# Swapping antibody residues against a Bradyrhizobium HxlR-type protein

The surface this antibody Fv covers is mostly helical, with small and hydrophobic side chains set among charged ones, next to a loop carrying an aspartate and an arginine. It belongs to an HTH hxlR-type domain-containing protein from Bradyrhizobium.

Target: MKPVCLEPRSAAVLARMVAADRPVSAMEIGRDSGLYPNGTSQTWAELGLSLAGPLLEHRLAFKAGRRPIQFDITERGRIAIALFRIIATRQFETAQRKEVVSS

Starting binder: VH: DVQLQESGPGLVKPSQSLSLTCTVTGYSITSESSWNWIRQFPGNELEWMGYINSNGRTNYNPSLKSRISITRDTSKNQFFLQLNPVTTEDTATYYCARWHGINPGKTYWGQGTLVTVSA VL: DIKMTQSPSLMSASPGEKVTMTCSASSSVSMVYWYQQKPRSSPKPWIYLASNLFSGVPARFSGSGSGTSYSLTISSMEAEDAATYYCQQYYNRRATFGAGTKLEIK

Predicted structure:
């Protein structure tokens, strides 16, 4: 499976979908993003639809319901977030290696 | 280090309830992971039984759905298996395991505990 | 539910031989894991996401595959590699294991 280049905001939504362990609504996606803490159900739903768009486009999530509209992570999405976390962990460990400094 | 330790009665009578505890140290069960029960039958076949997620949500193997319950006590950092009623076919070694749904390189199993179901 | 079929159920290899065992899924899967188990021990995580070695697993081990066909390979058999190997898939919040391949040293 080729790695999917995943933007941090998309990774955050996928991670929350995994943690929820069920289909989630657009309102939940928007509310739980923290990007609009003083929102309403309607403004959170609009934000959630916007955040879900790239996931649908890349088949990382799918519409799992319509009353209300709900989204769930695909197998492709599970691989994408898993690889994102593996890559991030490897980059962190590499950055913690210090170059030998001649003193 | 994350450690998991199974405990509970090693002998259970048919038609009664099997109850096991997994005690977790070195990691909070409310942190990002799924907390699983797996069993291994005398013929070495492995069966995933189900899990409880970090948010308390459960998913069960459909073959066990009418008999299984997985619960937790976050204050003791423990999660539990109940299987009721049991038959001799439930004789197995029971393992608890941490599977990380997002970082699959972080997986840990307990030592296992043998449960015999016998009259 | 997706069935995982492991082949062969039993095999033997001499030290230094290349070993390959297979795991077939009844439908396409992506999240495949391998475990090593020795007598009186719990299964040990060995390979994740088909091809990534867990920490501490010797480099002579490798995994490959996609879709419905997966394999575990040992480039050069060592006595300590004698064990039973299980594949496991995760799909739609559920997991299933293969029946295992028992690998013996000759």
């Amino acid at each position: 499976m080729k790695p999917v280049c995943l933007e941090p905001r998309s990774a955050a939504v996928l991670a929350r979908m995994v943690a929820a362990d069920r289909p989630v609504s657009a309102m939940e996606i928007g509310r739980d993003s923290g990007l609009y803490p003083n929102g309403t159900s309607q403004t959170w739903a609009e934000l959630g639809l916007s955040l879900a768009g790239p996931l649908l486009e890349h088949r990382l999530a799918f519409k799992a319901g319509r009353r209300p509209i709900q989204f769930d992570i695909t197998e492709r999405g599970r691989i994408a977030i898993a690889l994102f976390r593996i890559i991030a962990t490897r980059q962190f460990e590499t950055a913690q290696r210090k170059e030998v400094v001649s003193s | 280090d994350v450690q998991l330790q199974e405990s509970g009665p090693g002998l259970v009578k048919p038609s009664q309830s099997l109850s096991l505890t997994c005690t977790v140290t070195g990691y909070s069960i409310t942190s990002e992971s799924s907390w699983n029960w797996i069993r291994q039958f005398p013929g070495n076949e492995l069966e995933w039984m189900g899990y409880i997620n970090s948010n308390g949500r459960t998913n069960y193997n459909p073959s066990l759905k009418s008999r299984i319950s997985i619960t937790r006590d976050t204050s003791k950092n423990q999660f539990f298996l109940q299987l009721n009623p049991v038959t001799t076919e439930d004789t197995a070694t029971y393992y608890c395991a941490r599977w990380h749904g997002i970082n699959p390189g972080k997986t840990y199993w307990g030592q296992g505990t043998l449960v015999t179901v016998s009259a | 539910d997706i069935k995982m079929t492991q082949s062969p159920s039993l095999m033997s290899a001499s030290p230094g031989e290349k070993v390959t065992m297979t795991c077939s899924a009844s439908s396409s899967v992506s999240m495949v894991y391998w475990y090593q188990q020795k007598p009186r021990s719990s299964p040990k995580p060995w390979i994740y996401l088909a091809s990534n070695l867990f920490s501490g697993v010797p480099a002579r081990f490798s995994g490959s595959g996609s879709g419905t066909s997966y394999s575990l390979t040992i480039s050069s058999m060592e006595a300590e590699d004698a064990a039973t190997y299980y594949c496991q898939q995760y799909y739609n919040r559920r997991a299933t294991f293969g029946a295992g391949t028992k690998l013996e040293i000759k």

All structures and binding outcomes here are computed predictions, not assay measurements. Numbering runs sequentially along each chain rather than following an antibody scheme. Each round modifies the current lead, initially the starting binder, and swaps carry forward only where stated.

## Round 1: tyrosine in place of heavy-chain Arg57

In CDR-H2, Arg57 hydrogen bonds to the backbone of target Asp21 and lies against target Arg22, despite their like charges. Tyrosine likely makes the binder looser than the current lead. The variant has no reliable pose, so contacts cannot explain why.

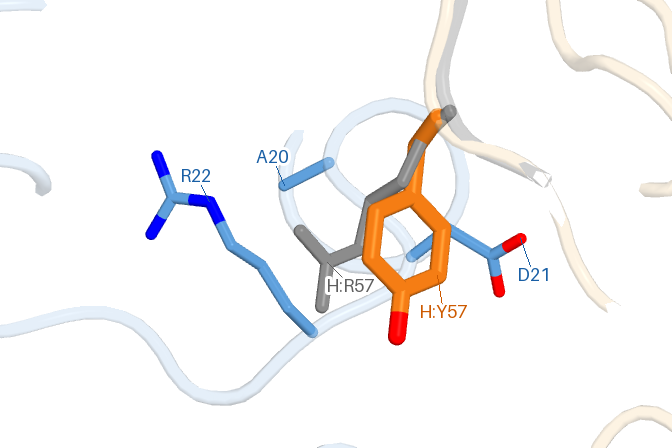
Tyrosine (orange) in place of heavy-chain Arg57 (gray), with target Ala20, Asp21 and Arg22 (blue). Here and below, any dashes link polar atoms that lie close in one sampled model; only those that persist from model to model count as bonds in the text.

## Round 2: aspartate in place of heavy-chain Asn55

Asn55, also in CDR-H2, hydrogen bonds to the backbone of target Ala19. The predicted interaction loses strength against the current lead. No dependable pose emerges, but aspartate cannot donate a hydrogen bond to a backbone carbonyl, which may be the problem.

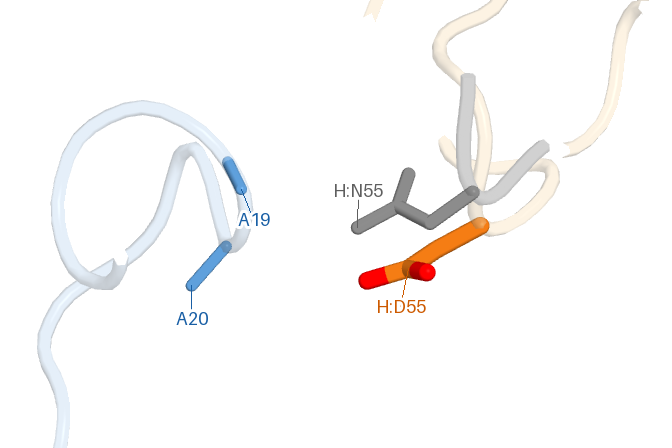
Aspartate in place of heavy-chain Asn55, with target Ala19 and Ala20.

## Round 3: tryptophan in place of heavy-chain Glu32, asparagine in place of light-chain Tyr90

Glu32 (CDR-H1) forms a salt bridge with target Arg85, while Tyr90 (CDR-L3) rests against target Arg78. The expected effect on affinity is strongly detrimental. With the pose uncertain, either swap could be responsible.

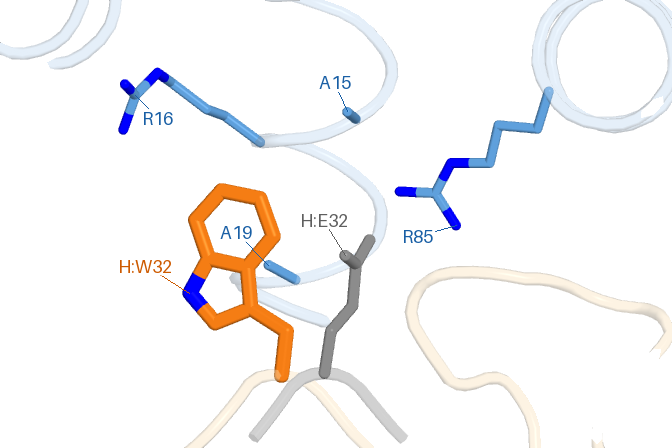
Tryptophan in place of heavy-chain Glu32, with target Ala15, Arg16, Ala19 and Arg85.

## Round 4: arginine in place of light-chain Leu49, serine in place of light-chain Arg93

Leu49 (CDR-L2) grazes target Ile79, Ala82, Leu83 and Ile86. Arg93 (CDR-L3) forms salt bridges with target Asp21 and Asp72. In silico, affinity falls far below the current lead's. The pose is unresolved; lost salt bridges and a charge beside hydrophobic residues are both plausible causes.

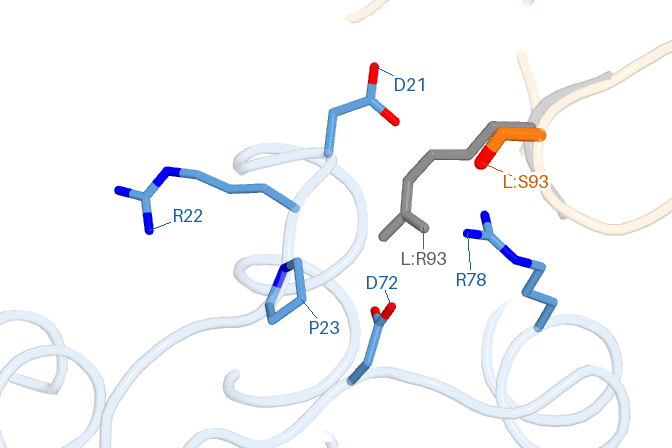
Serine in place of light-chain Arg93, overlaid on the earlier pose, with target Asp21, Asp72 and Arg78.

## Round 5: phenylalanine in place of heavy-chain Ile102, arginine in place of light-chain Tyr90

Ile102 (CDR-H3) nestles among target Ala15, Val18, Ile81 and Arg85, and Tyr90 meets target Arg78. Binding is predicted to be looser than the current lead's. Without a trustworthy pose, crowding by phenylalanine and repulsion between arginines remain guesses.

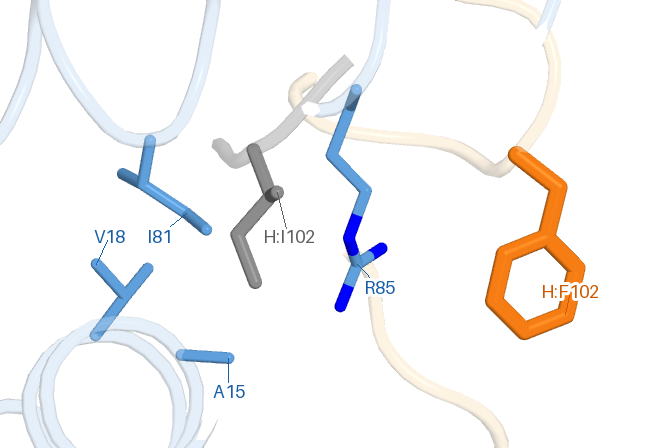
Phenylalanine in place of heavy-chain Ile102, overlaid on the earlier pose, with target Ala15, Val18, Ile81 and Arg85.

## Round 6: glycine in place of light-chain Ser30

Ser30 (CDR-L1) sits against target Ile79. The modelled interaction gains strength, and this variant becomes the current lead. Glycine only brushes Ile79, so contacts don't explain the gain; perhaps its flexibility lets the loop settle better.

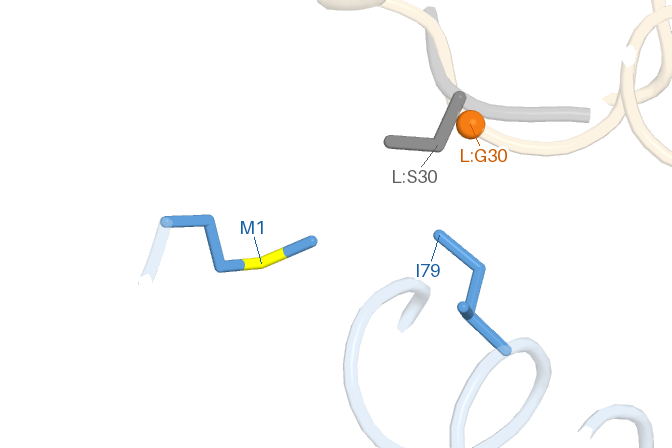
Glycine in place of light-chain Ser30, with target Met1 and Ile79.

## Round 7: valine in place of heavy-chain Glu32, tyrosine in place of heavy-chain Arg57

In the current lead, Glu32 just grazes target Ala19, while Arg57 still engages target Asp21 and Arg22. The predicted effect on affinity is detrimental. Valine contacts Ala19, and tyrosine hydrogen bonds to Arg22 instead of the Asp21 backbone. Those reasonable-looking contacts leave the decline unexplained.

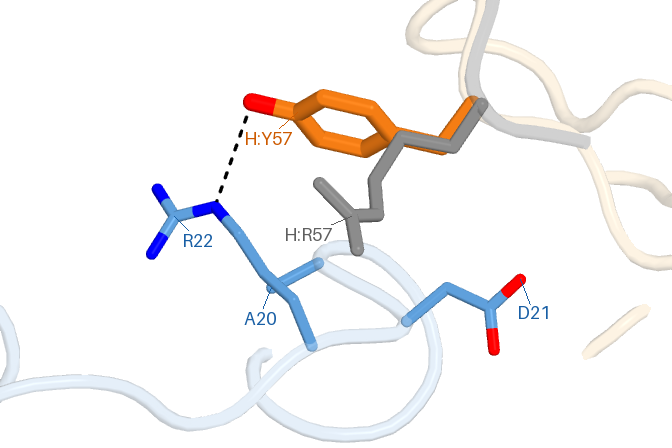
Tyrosine in place of heavy-chain Arg57, with target Ala20, Asp21 and Arg22.

## Round 8: histidine in place of light-chain Arg93

Arg93 pairs with target Asp21 and Asp72, close to target Arg78. Computed affinity declines sharply relative to the current lead, and no reliable pose remains. Histidine, shorter and mostly neutral, probably cannot bridge those carboxylates.

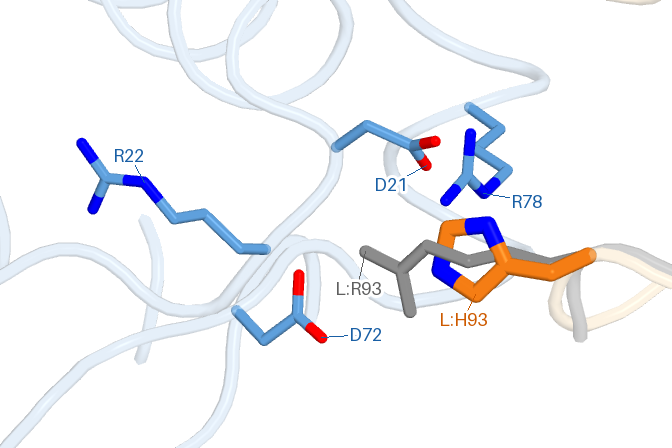
Histidine in place of light-chain Arg93, overlaid on the earlier pose, with target Asp21, Asp72 and Arg78.

## Round 9: valine in place of heavy-chain Pro104, tyrosine in place of light-chain Asn52

Pro104 (CDR-H3) contacts target Ala82, and Asn52 (CDR-L2) scarcely reaches target Arg90. The pair is predicted to make a far tighter binder, and both swaps join the current lead.

Valine stays on Ala82, tyrosine spreads over target Leu83, Ile86 and Arg90, and heavy-chain Asn103 gains a hydrogen bond to target Arg85. Covering more hydrophobic helix surface plausibly helps, though neither swap is tested alone.

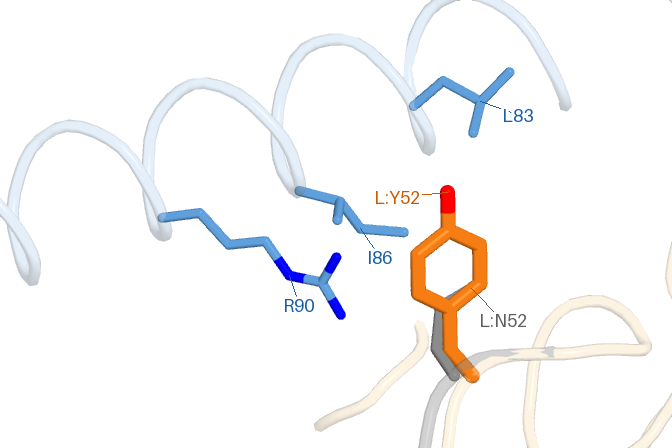
Tyrosine in place of light-chain Asn52, with target Leu83, Ile86 and Arg90.

## Round 10: glycine in place of heavy-chain Tyr51

Tyr51 (CDR-H2) lies against target Asp21 and hydrogen bonds to it. The predicted interaction loses much of the current lead's strength. Glycine makes no lasting contact, and a new hydrogen bond from light-chain Arg93 to the Asp21 backbone apparently cannot replace the ring and hydroxyl.

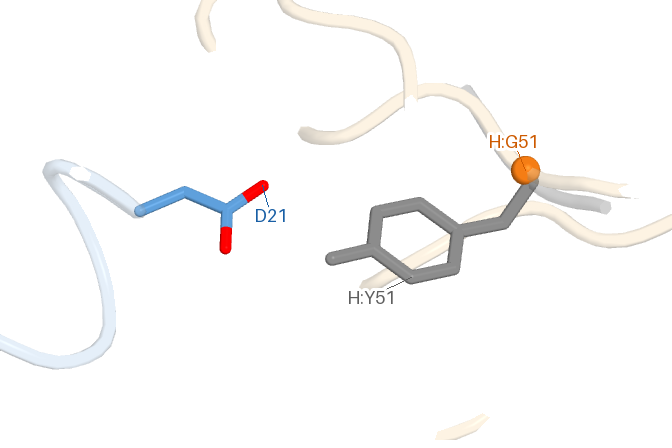
Glycine in place of heavy-chain Tyr51, with target Asp21.

## Round 11: leucine in place of heavy-chain Tyr51, glutamine in place of light-chain Tyr91

Tyr51 holds target Asp21, and Tyr91 (CDR-L3) leans on target Glu75. The expected effect on the current lead's affinity is severely detrimental. Glutamine still contacts Glu75, but leucine finds no stable partner, and light-chain Tyr90 leaves target Arg78. Together with round 10, this suggests hydrophobic bulk cannot substitute for Tyr51, although glutamine may contribute.

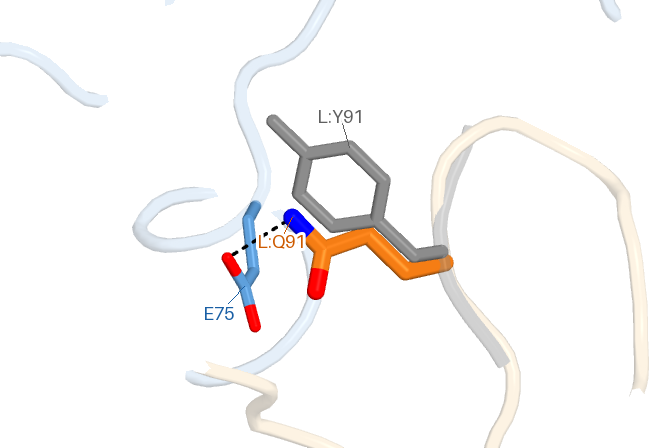
Glutamine in place of light-chain Tyr91, with target Glu75.

## Round 12: methionine in place of heavy-chain Val104, isoleucine in place of light-chain Met31

Val104 touches target Ala82, and Met31 (CDR-L1) touches target Arg78. In silico, affinity improves over the current lead, so both swaps are kept.

Both contacts persist, and isoleucine also meets target Glu75. The backbones of light-chain Gly30 and Ile31 now hydrogen bond to Glu75, while that of light-chain Asn92 lets go. This grip may explain the gain, but the swaps' contributions cannot be separated.

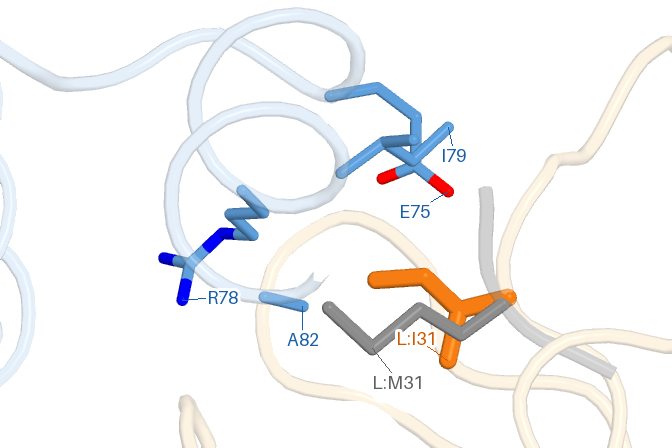
Isoleucine in place of light-chain Met31, with target Glu75, Arg78, Ile79 and Ala82.

## Round 13: arginine in place of light-chain Tyr48, threonine in place of light-chain Tyr90

Framework residue Tyr48 skims target Ile86, while Tyr90 rests on target Arg78. The predicted binder is far looser than the current lead.

Arginine contacts Ile86, but threonine leaves Arg78 and only grazes target Glu75, whose backbone partners revert from CDR-L1 to light-chain Asn92. Light-chain Leu49 gains target Ala82, while heavy-chain Ile102 loses target Ile81. The pair seems to shift the wider interface unfavorably.

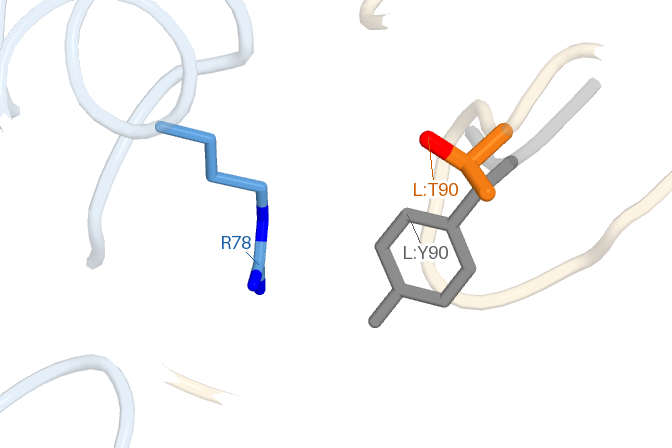
Threonine in place of light-chain Tyr90, with target Arg78.

## Round 14: tyrosine in place of heavy-chain Arg57, phenylalanine in place of light-chain Tyr52

Arg57 engages target Asp21 and Arg22; Tyr52 covers target Leu83 and Ile86. The modelled interaction roughly keeps the strength of the current lead, which stays. Phenylalanine covers the same residues, suggesting the hydroxyl is dispensable. The new tyrosine hardly reaches Asp21, and heavy-chain Asn55 loses its bond to the target Ala20 backbone.

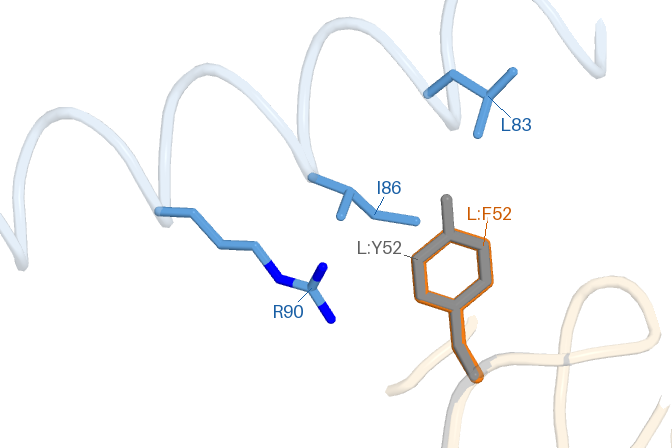
Phenylalanine in place of light-chain Tyr52, with target Leu83, Ile86 and Arg90.

## Round 15: histidine in place of heavy-chain Arg57, tryptophan in place of light-chain Arg93

Both arginines contact target Asp21, and Arg93 also pairs with target Asp72. The predicted effect on the current lead's affinity is highly detrimental. No credible pose emerges, but round 8 suggests that losing Arg93 could suffice.

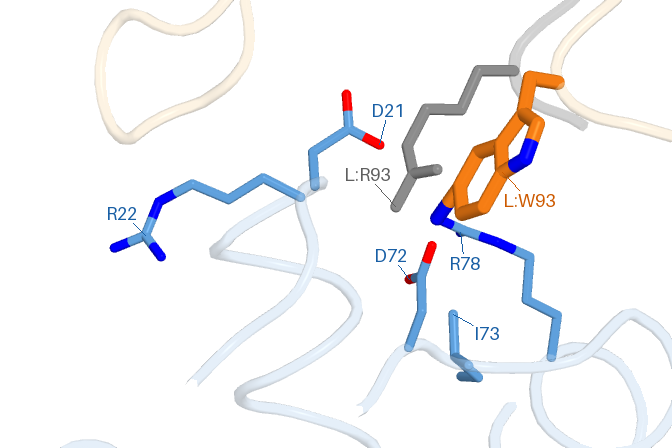
Tryptophan in place of light-chain Arg93, with target Asp21, Asp72 and Arg78.

## Round 16: tyrosine in place of heavy-chain Arg57, methionine in place of light-chain Ile31

Arg57 bonds to the target Asp21 backbone, and Ile31 contacts target Glu75 and Arg78. Computed affinity declines relative to the current lead.

Tyrosine rests on Asp21. Methionine retains Arg78 and the backbone bond to Glu75 but loses the Glu75 packing. Heavy-chain Asn55 and Asn59 lose hydrogen bonds to target Ala20 and Asp21, respectively. These losses may add up.

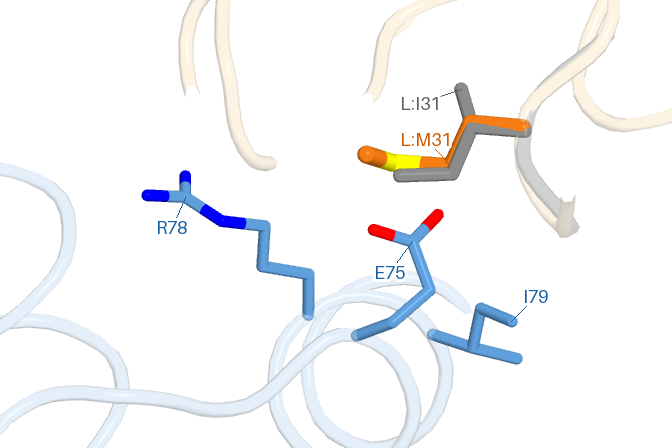
Methionine in place of light-chain Ile31, with target Glu75, Arg78 and Ile79.

## Round 17: tryptophan in place of heavy-chain Arg57

Arg57 bonds to the target Asp21 backbone beside target Arg22. Tryptophan is predicted to make the binder neither tighter nor looser, so the current lead stays. The ring merely brushes Asp21; relief of charge repulsion might offset the lost bond here, though tyrosine's results show no such trade is assured.

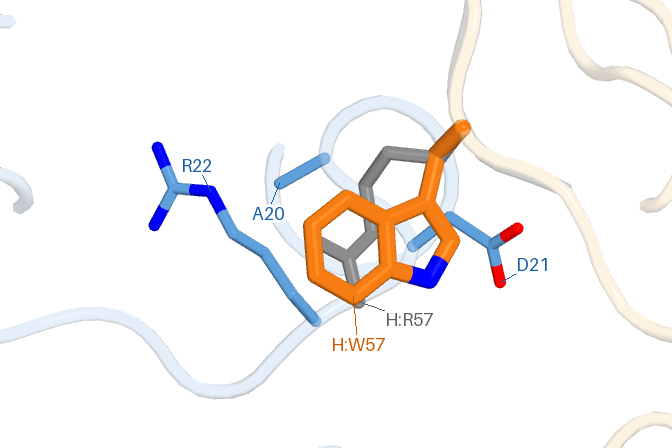
Tryptophan in place of heavy-chain Arg57, with target Ala20, Asp21 and Arg22.

## Round 18: serine in place of heavy-chain Arg57, threonine in place of heavy-chain Asn103

Arg57 contacts target Asp21 and Arg22, while Asn103 (CDR-H3) now only skims target Arg85. The predicted interaction is far weaker than the current lead's. With no dependable pose, the cause is unclear; lost bulk or an altered CDR-H3 shape are possibilities.

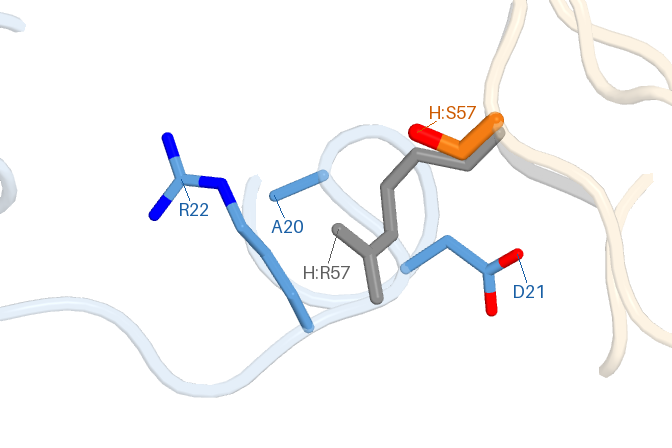
Serine in place of heavy-chain Arg57, overlaid on the earlier pose, with target Ala20, Asp21 and Arg22.

## What this target wants from a binder

The best design comes from round 12 and carries heavy-chain Met104 with light-chain Gly30, Ile31 and Tyr52. It is predicted to bind far better than the start, with a confidently modelled interface.

Final binder: VH: DVQLQESGPGLVKPSQSLSLTCTVTGYSITSESSWNWIRQFPGNELEWMGYINSNGRTNYNPSLKSRISITRDTSKNQFFLQLNPVTTEDTATYYCARWHGINMGKTYWGQGTLVTVSA VL: DIKMTQSPSLMSASPGEKVTMTCSASSSVGIVYWYQQKPRSSPKPWIYLASYLFSGVPARFSGSGSGTSYSLTISSMEAEDAATYYCQQYYNRRATFGAGTKLEIK

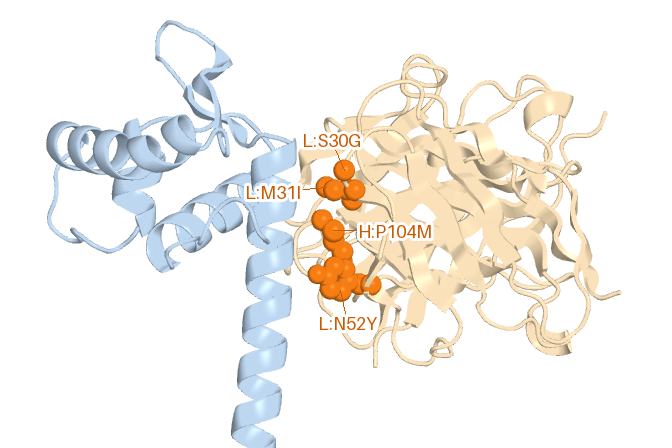
The final complex, with the target pale blue, the binder pale orange and changed side chains as orange spheres.

The predictions favor surrounding target Asp21 with hydrogen bond donors and positive charge. Heavy-chain Tyr51 and light-chain Arg93, which also reaches target Asp72, have the clearest support. Heavy-chain Asn53 and Asn59 complete that network, and heavy-chain Asn55 suits the nearby target backbone better than aspartate does.

Along the helices, they favor hydrophobic cover: heavy-chain Ile102 between target Val18 and Ile81, heavy-chain Met104 on target Ala82, and an aromatic ring at light-chain position 52 over target Leu83 and Ile86. Light-chain Gly30, Ile31, Tyr90 and Tyr91 hold the patch around target Glu75 and Arg78. Most of this evidence comes from paired swaps, so individual preferences are less certain.

Heavy-chain position 57 tolerates tryptophan in the final design, but no variant replacing its arginine comes out ahead. Above all, the predictions argue against removing heavy-chain Tyr51 or light-chain Arg93 and, more tentatively, against giving up the ring of light-chain Tyr90.